The target is the light-independent protochlorophyllide reductase subunit B-like C-terminal domain-containing protein from unclassified Candidatus Omnitrophota.

Target sequence: MDWEKSVEEKFKRLLEKVPVFLRGMAEEKVSRKAESLAGKEGRPQVTEKDMVDAFFAETPFGFHGPMKNDMKDLGIDYTKYGHVR

Starting minibinder sequence: SDDDGEGDPPGDAAELRELKVQMAALLAKAEAVKADPEATQAQVNALSRTLASYQAKYERLKPIVSLKSVKRAVERDARNVLLLLWEMNDKLN

Predicted starting complex, target first:
Amino acid sequence: MDWEKSVEEKFKRLLEKVPVFLRGMAEEKVSRKAESLAGKEGRPQVTEKDMVDAFFAETPFGFHGPMKNDMKDLGIDYTKYGHVR
Amino acid sequence: SDDDGEGDPPGDAAELRELKVQMAALLAKAEAVKADPEATQAQVNALSRTLASYQAKYERLKPIVSLKSVKRAVERDARNVLLLLWEMNDKLN
């Protein structure tokens, strides 16, 4: 499935924050979820909303704090998609 | 051998060996929570916070300590805890 170019770049940068030994598992889990979200609405591309929602859905609760900080550092405003600060 | 720790700071090497024990215990606890039909979201969240804490410690120690087989054991167990967390989260949600 196709990704908006800017969204794919942000996805890669967020994955760089994941330890190398976990990164492959995280990439598969999150990308699969993001593509599922786009596909459920019949959309041909993964959007920033899909990517952010996928990270929140697949990231275990104890990692949400660091994840939110990483998103903020990359200029991703997850609150505009309904996620709590 | 790769596991003799020669040249490693003794305190950091001891801390990594302790983390190996801690991560193995976390895996056993995650397995027990998954097997428990009364498992709650609060228990799953507590496991995930513990994993996050242990992973942060591991990332600090990884470039400092050589103990390669200890690192492999920690990484294997951390990956397995993460897999169990995903399985339990799918069941509860």

All structures and binding effects here are model predictions, and experiments might show something different.

## Variant 1: Glu75→Gln

Glu75, on binder helix 3, packs against target Phe21. If we introduce Glu75→Gln, should we expect the binder to improve?

No, expect a steep decline, so the starting design remains the parent, the best design so far. The variant has no reliably predicted placement on the target. Glutamine keeps roughly the shape of glutamate without its charge, which suggests that the charge matters.

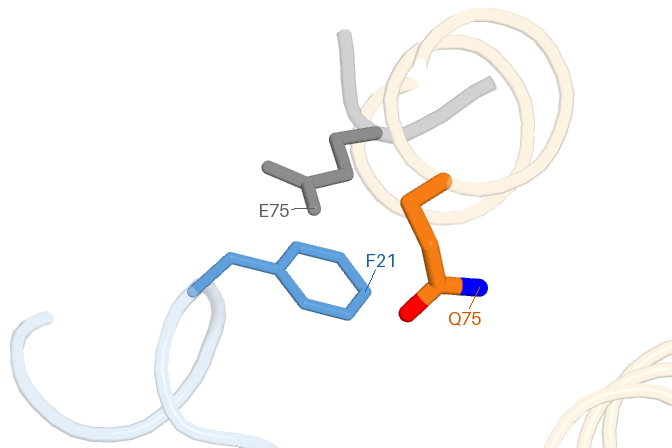
Glu75→Gln beside target Phe21, with the old side chain in gray, the new one in orange and the target's residues in blue. These views use one predicted model apiece and draw its polar contacts as dashes; only those that persist from model to model count as bonds in the text.

## Variant 2: Trp86→Asn

Trp86, on binder helix 3, lies against target Met25 and Lys29 and hydrogen-bonds to the backbone of target Glu58. Might the Trp86→Asn variant be expected to bind more poorly?

Yes, much poorer binding is expected, and no convincing bound arrangement emerges. Asparagine can donate a hydrogen bond, but it is probably too short to reach the same partner or cover the surface beneath the indole ring.

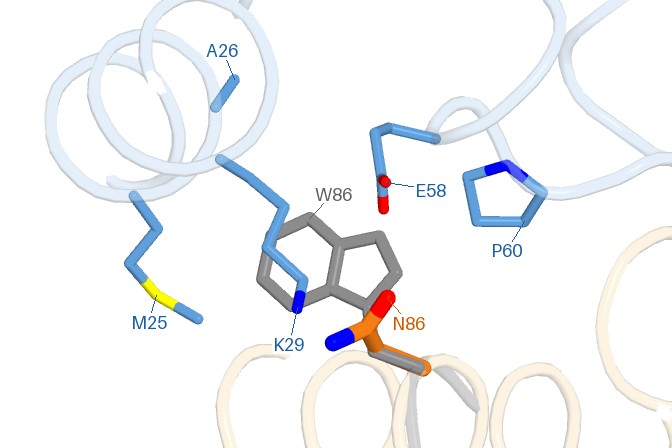
Trp86→Asn, laid onto the parent's pose, with target Met25, Ala26, Lys29, Glu58 and Pro60.

## Variant 3: Leu85→Ile

Leu85, on binder helix 3, rests on target Pro60. Does Leu85→Ile help, hurt or make no difference?

It is predicted to help, and this variant becomes the parent. Ile85 still rests on Pro60, so the contacts alone do not explain the gain. Moving the branch closer to the backbone may fit the proline ring more snugly.

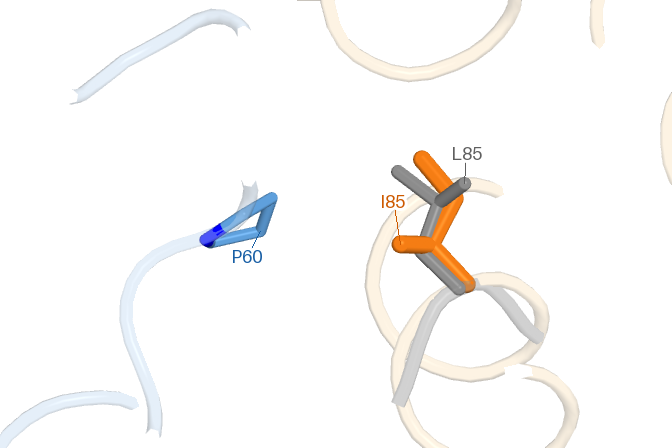
Leu85→Ile beside target Pro60.

## Variant 4: Glu75→Ile

Glu75→Ile puts a branched hydrocarbon where the binder's glutamate meets target Phe21. Is the result a better binder, a worse one or an equivalent?

A far worse binder is predicted. Ile75 keeps the contact with Phe21, but binder Ala78 loses its own contact with that ring. A hydrophobic residue seems a natural partner for phenylalanine, yet it apparently cannot replace what glutamate supplies.

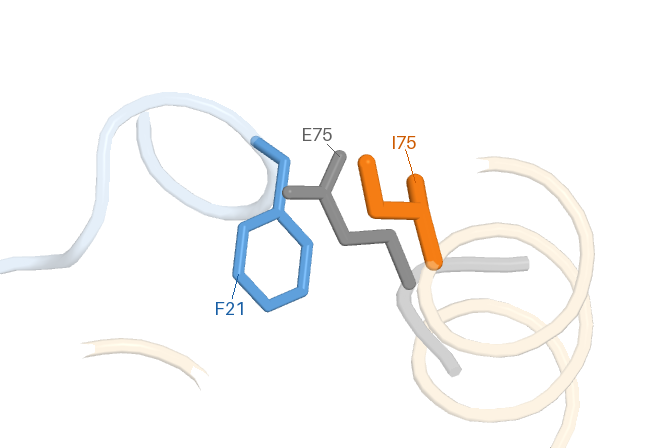
Glu75→Ile beside target Phe21.

## Variant 5: Ala52→Val

Ala52, on binder helix 2, sits against target Gly62 and Phe63. Is Ala52→Val likely to hurt the interaction?

Yes, it is predicted to hurt badly, and the complex can no longer be modelled with confidence. Glycine lets a neighboring helix approach closely, so there may be no room for valine's two extra methyl groups.

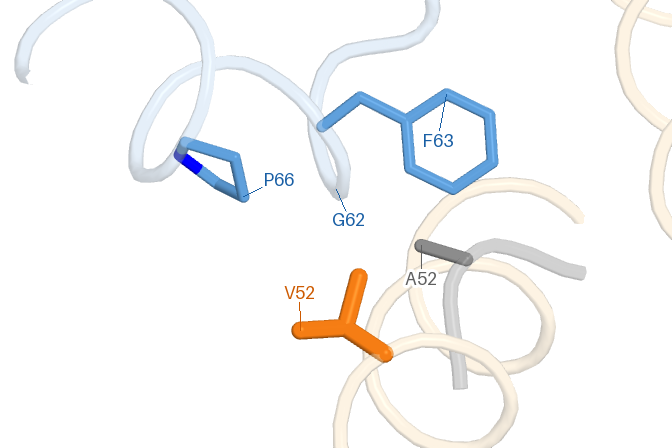
Ala52→Val with target Gly62, Phe63 and Pro66.

## Variant 6: Glu75→Asp

Glu75→Asp shortens the binder side chain that touches target Phe21 and keeps its charge. Which should bind more strongly, variant or parent?

The parent, by a wide predicted margin. Asp75 only grazes Phe21. Binder Gln55, Tyr58 and Leu82 lose contact with target Phe63, Phe21 and Met25, respectively, while binder Leu82 gains target Leu22 and binder Trp86 gains target Ala26. Charge alone seems insufficient, and glutamate's reach probably matters too.

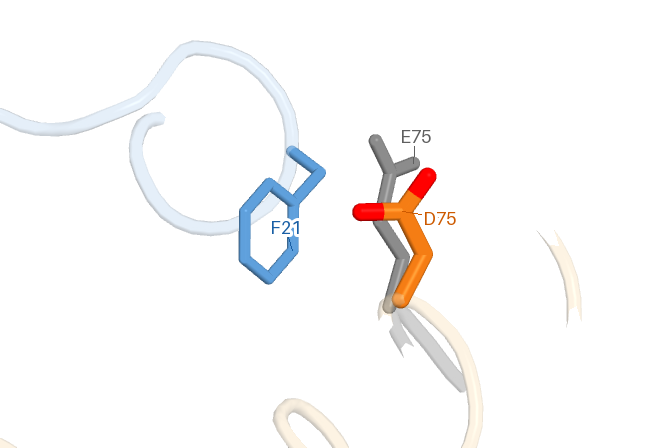
Glu75→Asp beside target Phe21.

## Variant 7: Ala52→Met

The methyl group of binder Ala52 meets target Gly62 and Phe63. If we introduce a long, flexible side chain with Ala52→Met, should we expect an improvement?

No, expect a large decline. Met52 touches target Phe63 and Pro66 but leaves Gly62. Binder Ser48 loses its packing on target Pro60 and its hydrogen bond to the Gly62 backbone, lying against Gly62 and Phe63 instead. Binder Gln41 takes over from Asn45 at target Phe61. The extra bulk appears to push helix 2 out of position.

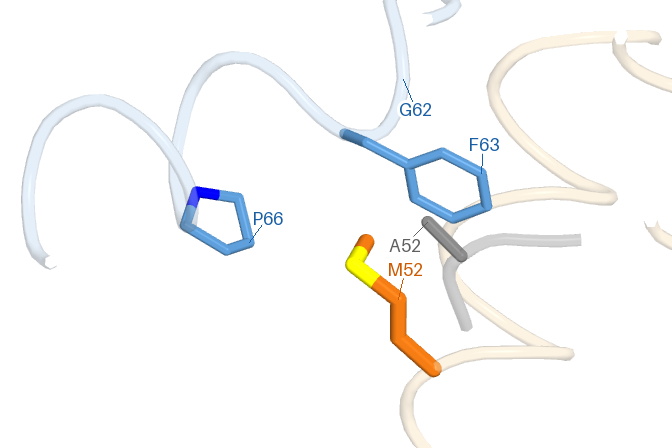
Ala52→Met with target Gly62, Phe63 and Pro66.

## Variant 8: Arg79→Phe

In the parent, Arg79 on helix 3 lies across target Phe21 and Met25. Might Arg79→Phe be expected to weaken binding?

Yes, far weaker binding is expected. Phe79 retains only Met25. Binder Ala52 parts from target Gly62 and binder Gln55 from target Phe63, and the salt bridge between binder Asp90 and target Lys29 disappears. A rigid ring may be unable to follow arginine's flexible path, disturbing the fit of both helices.

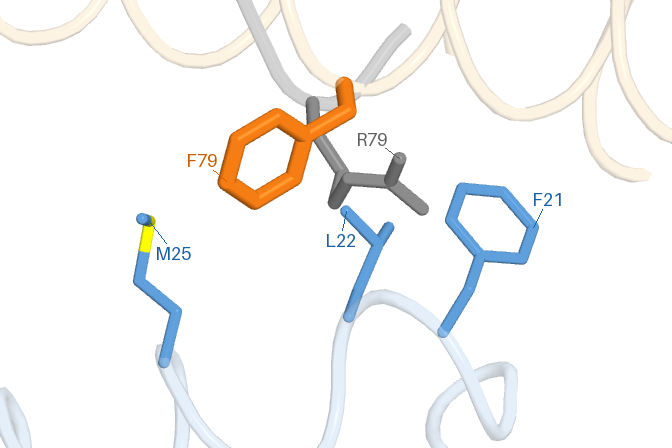
Arg79→Phe with target Phe21, Leu22 and Met25.

## Variant 9: Asn45→Lys

Asn45, on binder helix 2, touches target Phe61. How would you rate Asn45→Lys: helpful, harmful or neutral?

Harmful, according to the prediction. Lys45 still touches Phe61, so the contacts give no clear cause. Its greater length or its positive charge may suit this spot poorly.

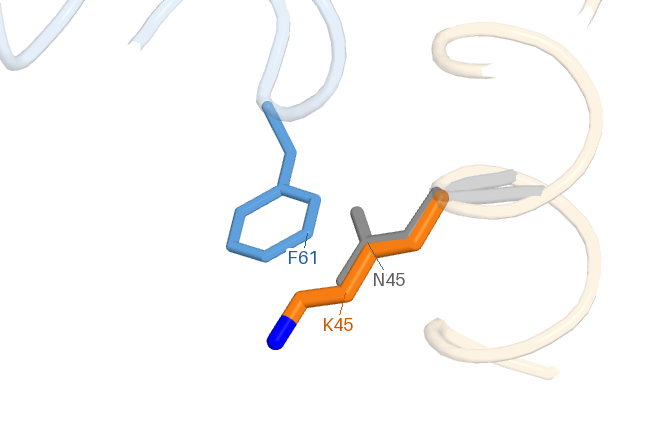
Asn45→Lys beside target Phe61.

## Variant 10: Leu83→Gly

Leu83, on binder helix 3, leans on target Met25, and Leu83→Gly removes its side chain. Is the variant better, worse or equivalent?

It is predicted to be about equivalent, and the parent keeps leucine. Gly83 hardly reaches Met25. The leucine contact probably contributes little, perhaps because binder Arg79, Leu82 and Trp86 also cover that methionine.

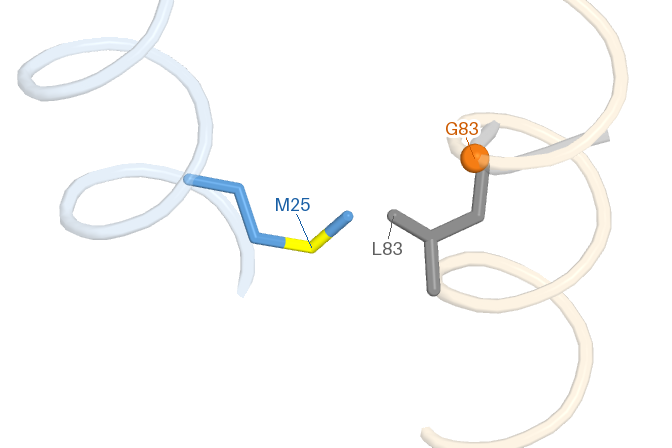
Leu83→Gly beside target Met25.

## Variant 11: Gln55→Trp

Gln55, on binder helix 2, contacts target Pro19, Phe21 and Phe63. Would Gln55→Trp be likely to hurt the interaction?

Yes, it is expected to hurt. Trp55 keeps Pro19 and Phe21 but loses Phe63. Binder Tyr58 and Ala78 come away from Phe21, and binder Glu59 from Pro19. New contacts from binder Leu82 to target Leu22 and from binder Trp86 to target Ala26 do not appear to compensate. The large ring probably crowds its neighbors off the target.

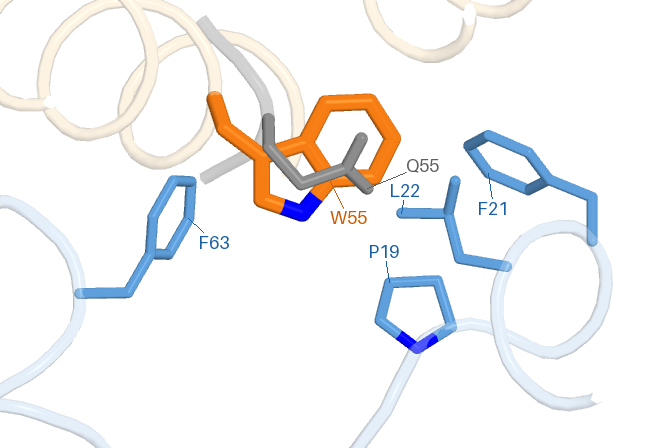
Gln55→Trp with target Pro19, Phe21, Leu22 and Phe63.

## Variant 12: Trp86→Met

Binder Trp86 combines packing on target Met25 and Lys29 with a hydrogen bond to the target Glu58 backbone. If we rank Trp86→Met against the parent, which should bind more strongly?

The parent is predicted to bind more strongly. Met86 preserves the packing but cannot donate the hydrogen bond. Binder Asp90 also loses its salt bridge to Lys29, although binder Leu82 gains target Leu22. The decline is milder than with asparagine, suggesting that tryptophan's hydrophobic bulk and its ring NH both contribute.

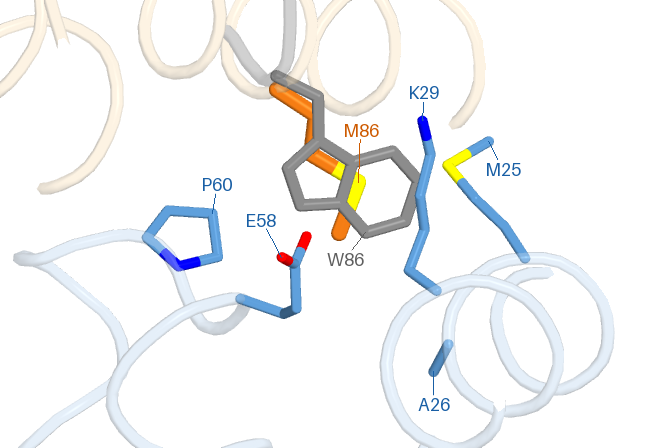
Trp86→Met with target Met25, Ala26, Lys29, Glu58 and Pro60.

## Variant 13: Asn45→Leu

Binder Asn45 presents a polar side chain to target Phe61. If we make it nonpolar with Asn45→Leu, should we expect a better binder?

No, expect a much worse one, with no dependable prediction of how it docks. Leucine is not much larger than asparagine, so lost polarity is a plausible cause. Together with the lysine result, this points to a preference for a short polar residue.

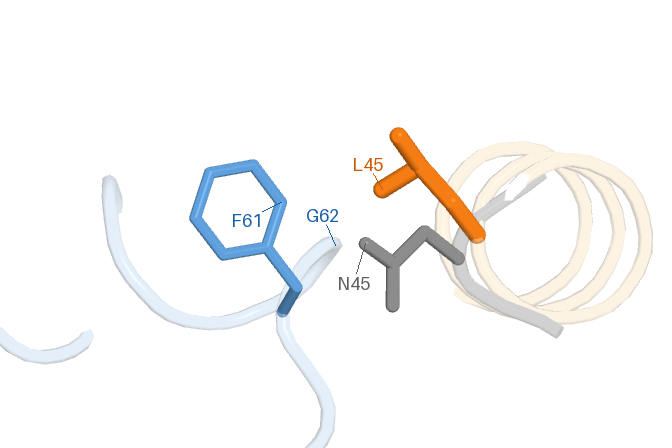
Asn45→Leu with target Phe61 and Gly62.

## Variant 14: Glu75→Leu

Glu75→Leu replaces the binder glutamate at target Phe21 with a hydrocarbon that branches farther out than isoleucine. Might this variant be expected to bind more poorly than the parent?

Yes, much poorer binding is expected. Leu75 stays on Phe21, binder Leu82 picks up target Leu22, and binder Gln55 loses target Phe63. These modest shifts hardly explain so large a decline, and the missing carboxylate may matter more.

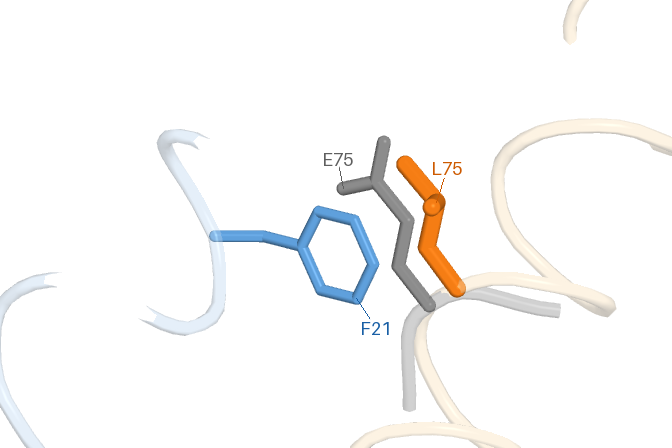
Glu75→Leu beside target Phe21.

## Variant 15: Arg49→Ile

In the parent, Arg49 on helix 2 lies against target Phe61 and Gly62. Does Arg49→Ile help, hurt or leave things unchanged?

It is predicted to help, and the new parent carries both Ile49 and Ile85. Ile49 contacts only Phe61, so the gain does not come from extra partners. A compact hydrophobic side chain may settle on the ring with less loss of freedom than arginine, or removing a positive charge may be favorable.

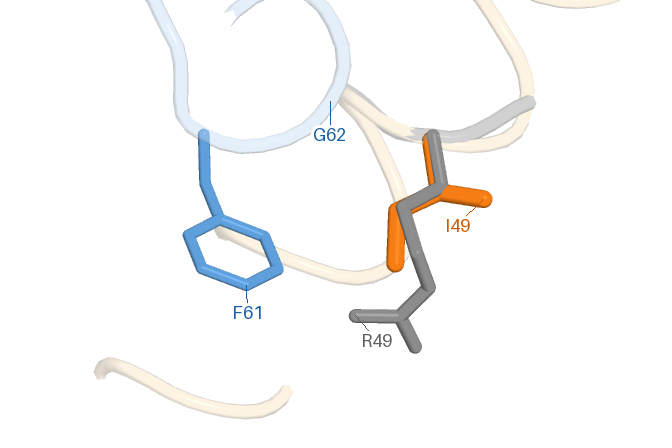
Arg49→Ile with target Phe61 and Gly62.

## Variant 16: Leu83→Gln

Leu83→Gln puts a polar amide where the binder's leucine touches target Met25. Should we judge the variant better, worse or equivalent?

Roughly equivalent in predicted binding, so the substitution is not carried forward. Gln83 makes only glancing contact with Met25. As with glycine, giving up this packing seems to cost little.

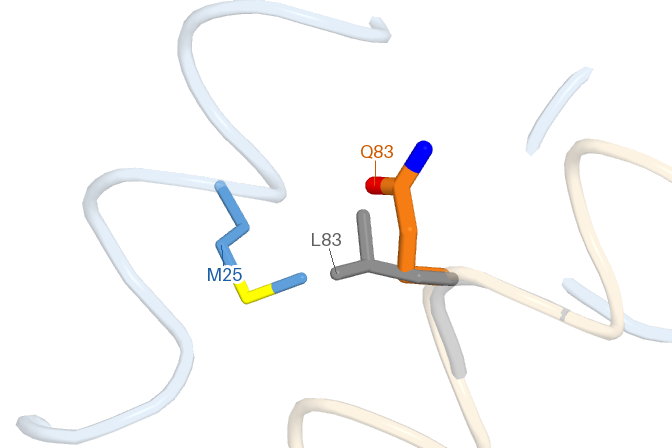
Leu83→Gln beside target Met25.

## Variant 17: Glu75→Met

Glu75→Met offers target Phe21 an unbranched, uncharged side chain in place of the binder's glutamate. Is that likely to hurt the interaction?

Yes, weaker binding is predicted. Met75 packs against Phe21, and binder Leu82 adds a contact with target Leu22. The penalty is smaller than for the other substitutions here, perhaps because a long, flexible, nonpolar chain partly offsets the lost charge. Glu75 has no modelled salt bridge to the target, so the contacts leave its advantage unexplained.

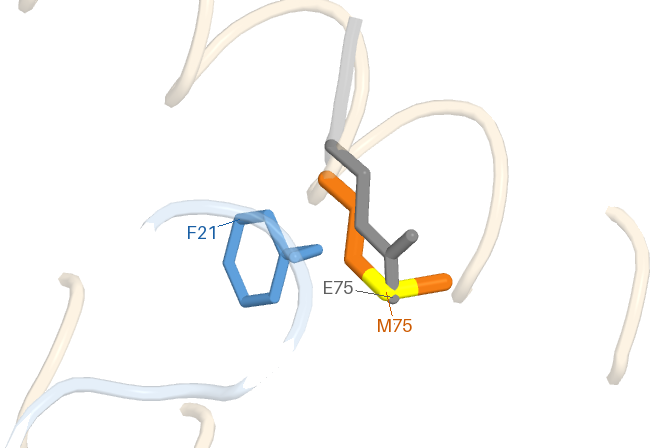
Glu75→Met beside target Phe21.

## Variant 18: Asn45→Asp

Asn45→Asp adds a negative charge, with little change in shape, where the binder's asparagine meets target Phe61. Which should bind more strongly, variant or parent?

Neither, as they look about equivalent in the prediction, and the parent keeps asparagine. Asp45 maintains the Phe61 contact. This fits the inference that the position prefers a short polar side chain.

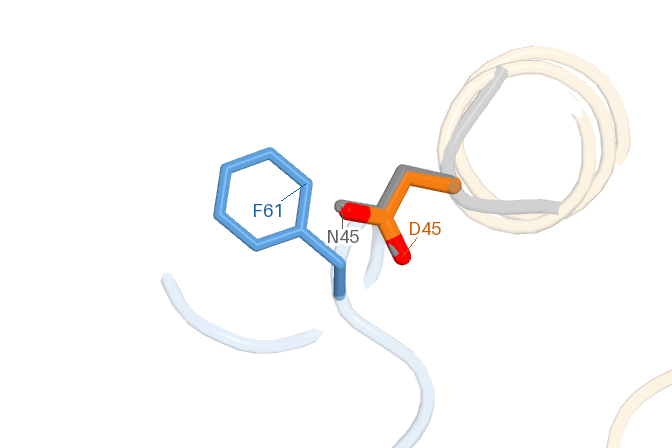
Asn45→Asp beside target Phe61.

## What the predictions favor

The best design of the series is Arg49→Ile/Leu85→Ile. It is predicted to bind far better than the starting design, and its interface is modelled with confidence.

Final sequence: SDDDGEGDPPGDAAELRELKVQMAALLAKAEAVKADPEATQAQVNALSITLASYQAKYERLKPIVSLKSVKRAVERDARNVLLLIWEMNDKLN

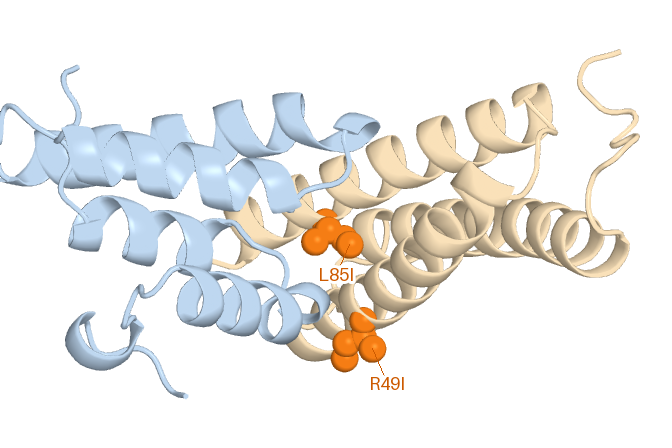
The final complex, with the target in pale blue, the binder in pale orange and the side chains of Arg49→Ile/Leu85→Ile as orange spheres.

The predictions favor a binder whose helices 2 and 3 cover a largely nonpolar target surface, formed by Pro19, Phe21 and Met25 together with Pro60 through Phe63. Isoleucine suits binder position 49, against target Phe61, and position 85, against target Pro60. Nearby, they favor a short polar residue, asparagine or aspartate, at binder position 45. Alanine is preferred at 52, probably allowing the close approach in which binder Ser48 hydrogen-bonds to the target backbone.

Around target Phe21, the favored binder residues are the flexible, polar Gln55, Glu75 and Arg79, with both length and charge apparently important at 75. Binder position 86 favors tryptophan, which both packs and hydrogen-bonds to the target Glu58 backbone, beside the salt bridge from binder Asp90 to target Lys29. Binder position 83 tolerates glycine and glutamine alike.

The predictions argue against added bulk at binder position 52, large aromatic rings at 55 or 79, smaller residues at 86, lysine or leucine at 45, and every tested replacement of Glu75. An aromatic neighbor on the target is not, by itself, a reason to make a binder residue hydrophobic.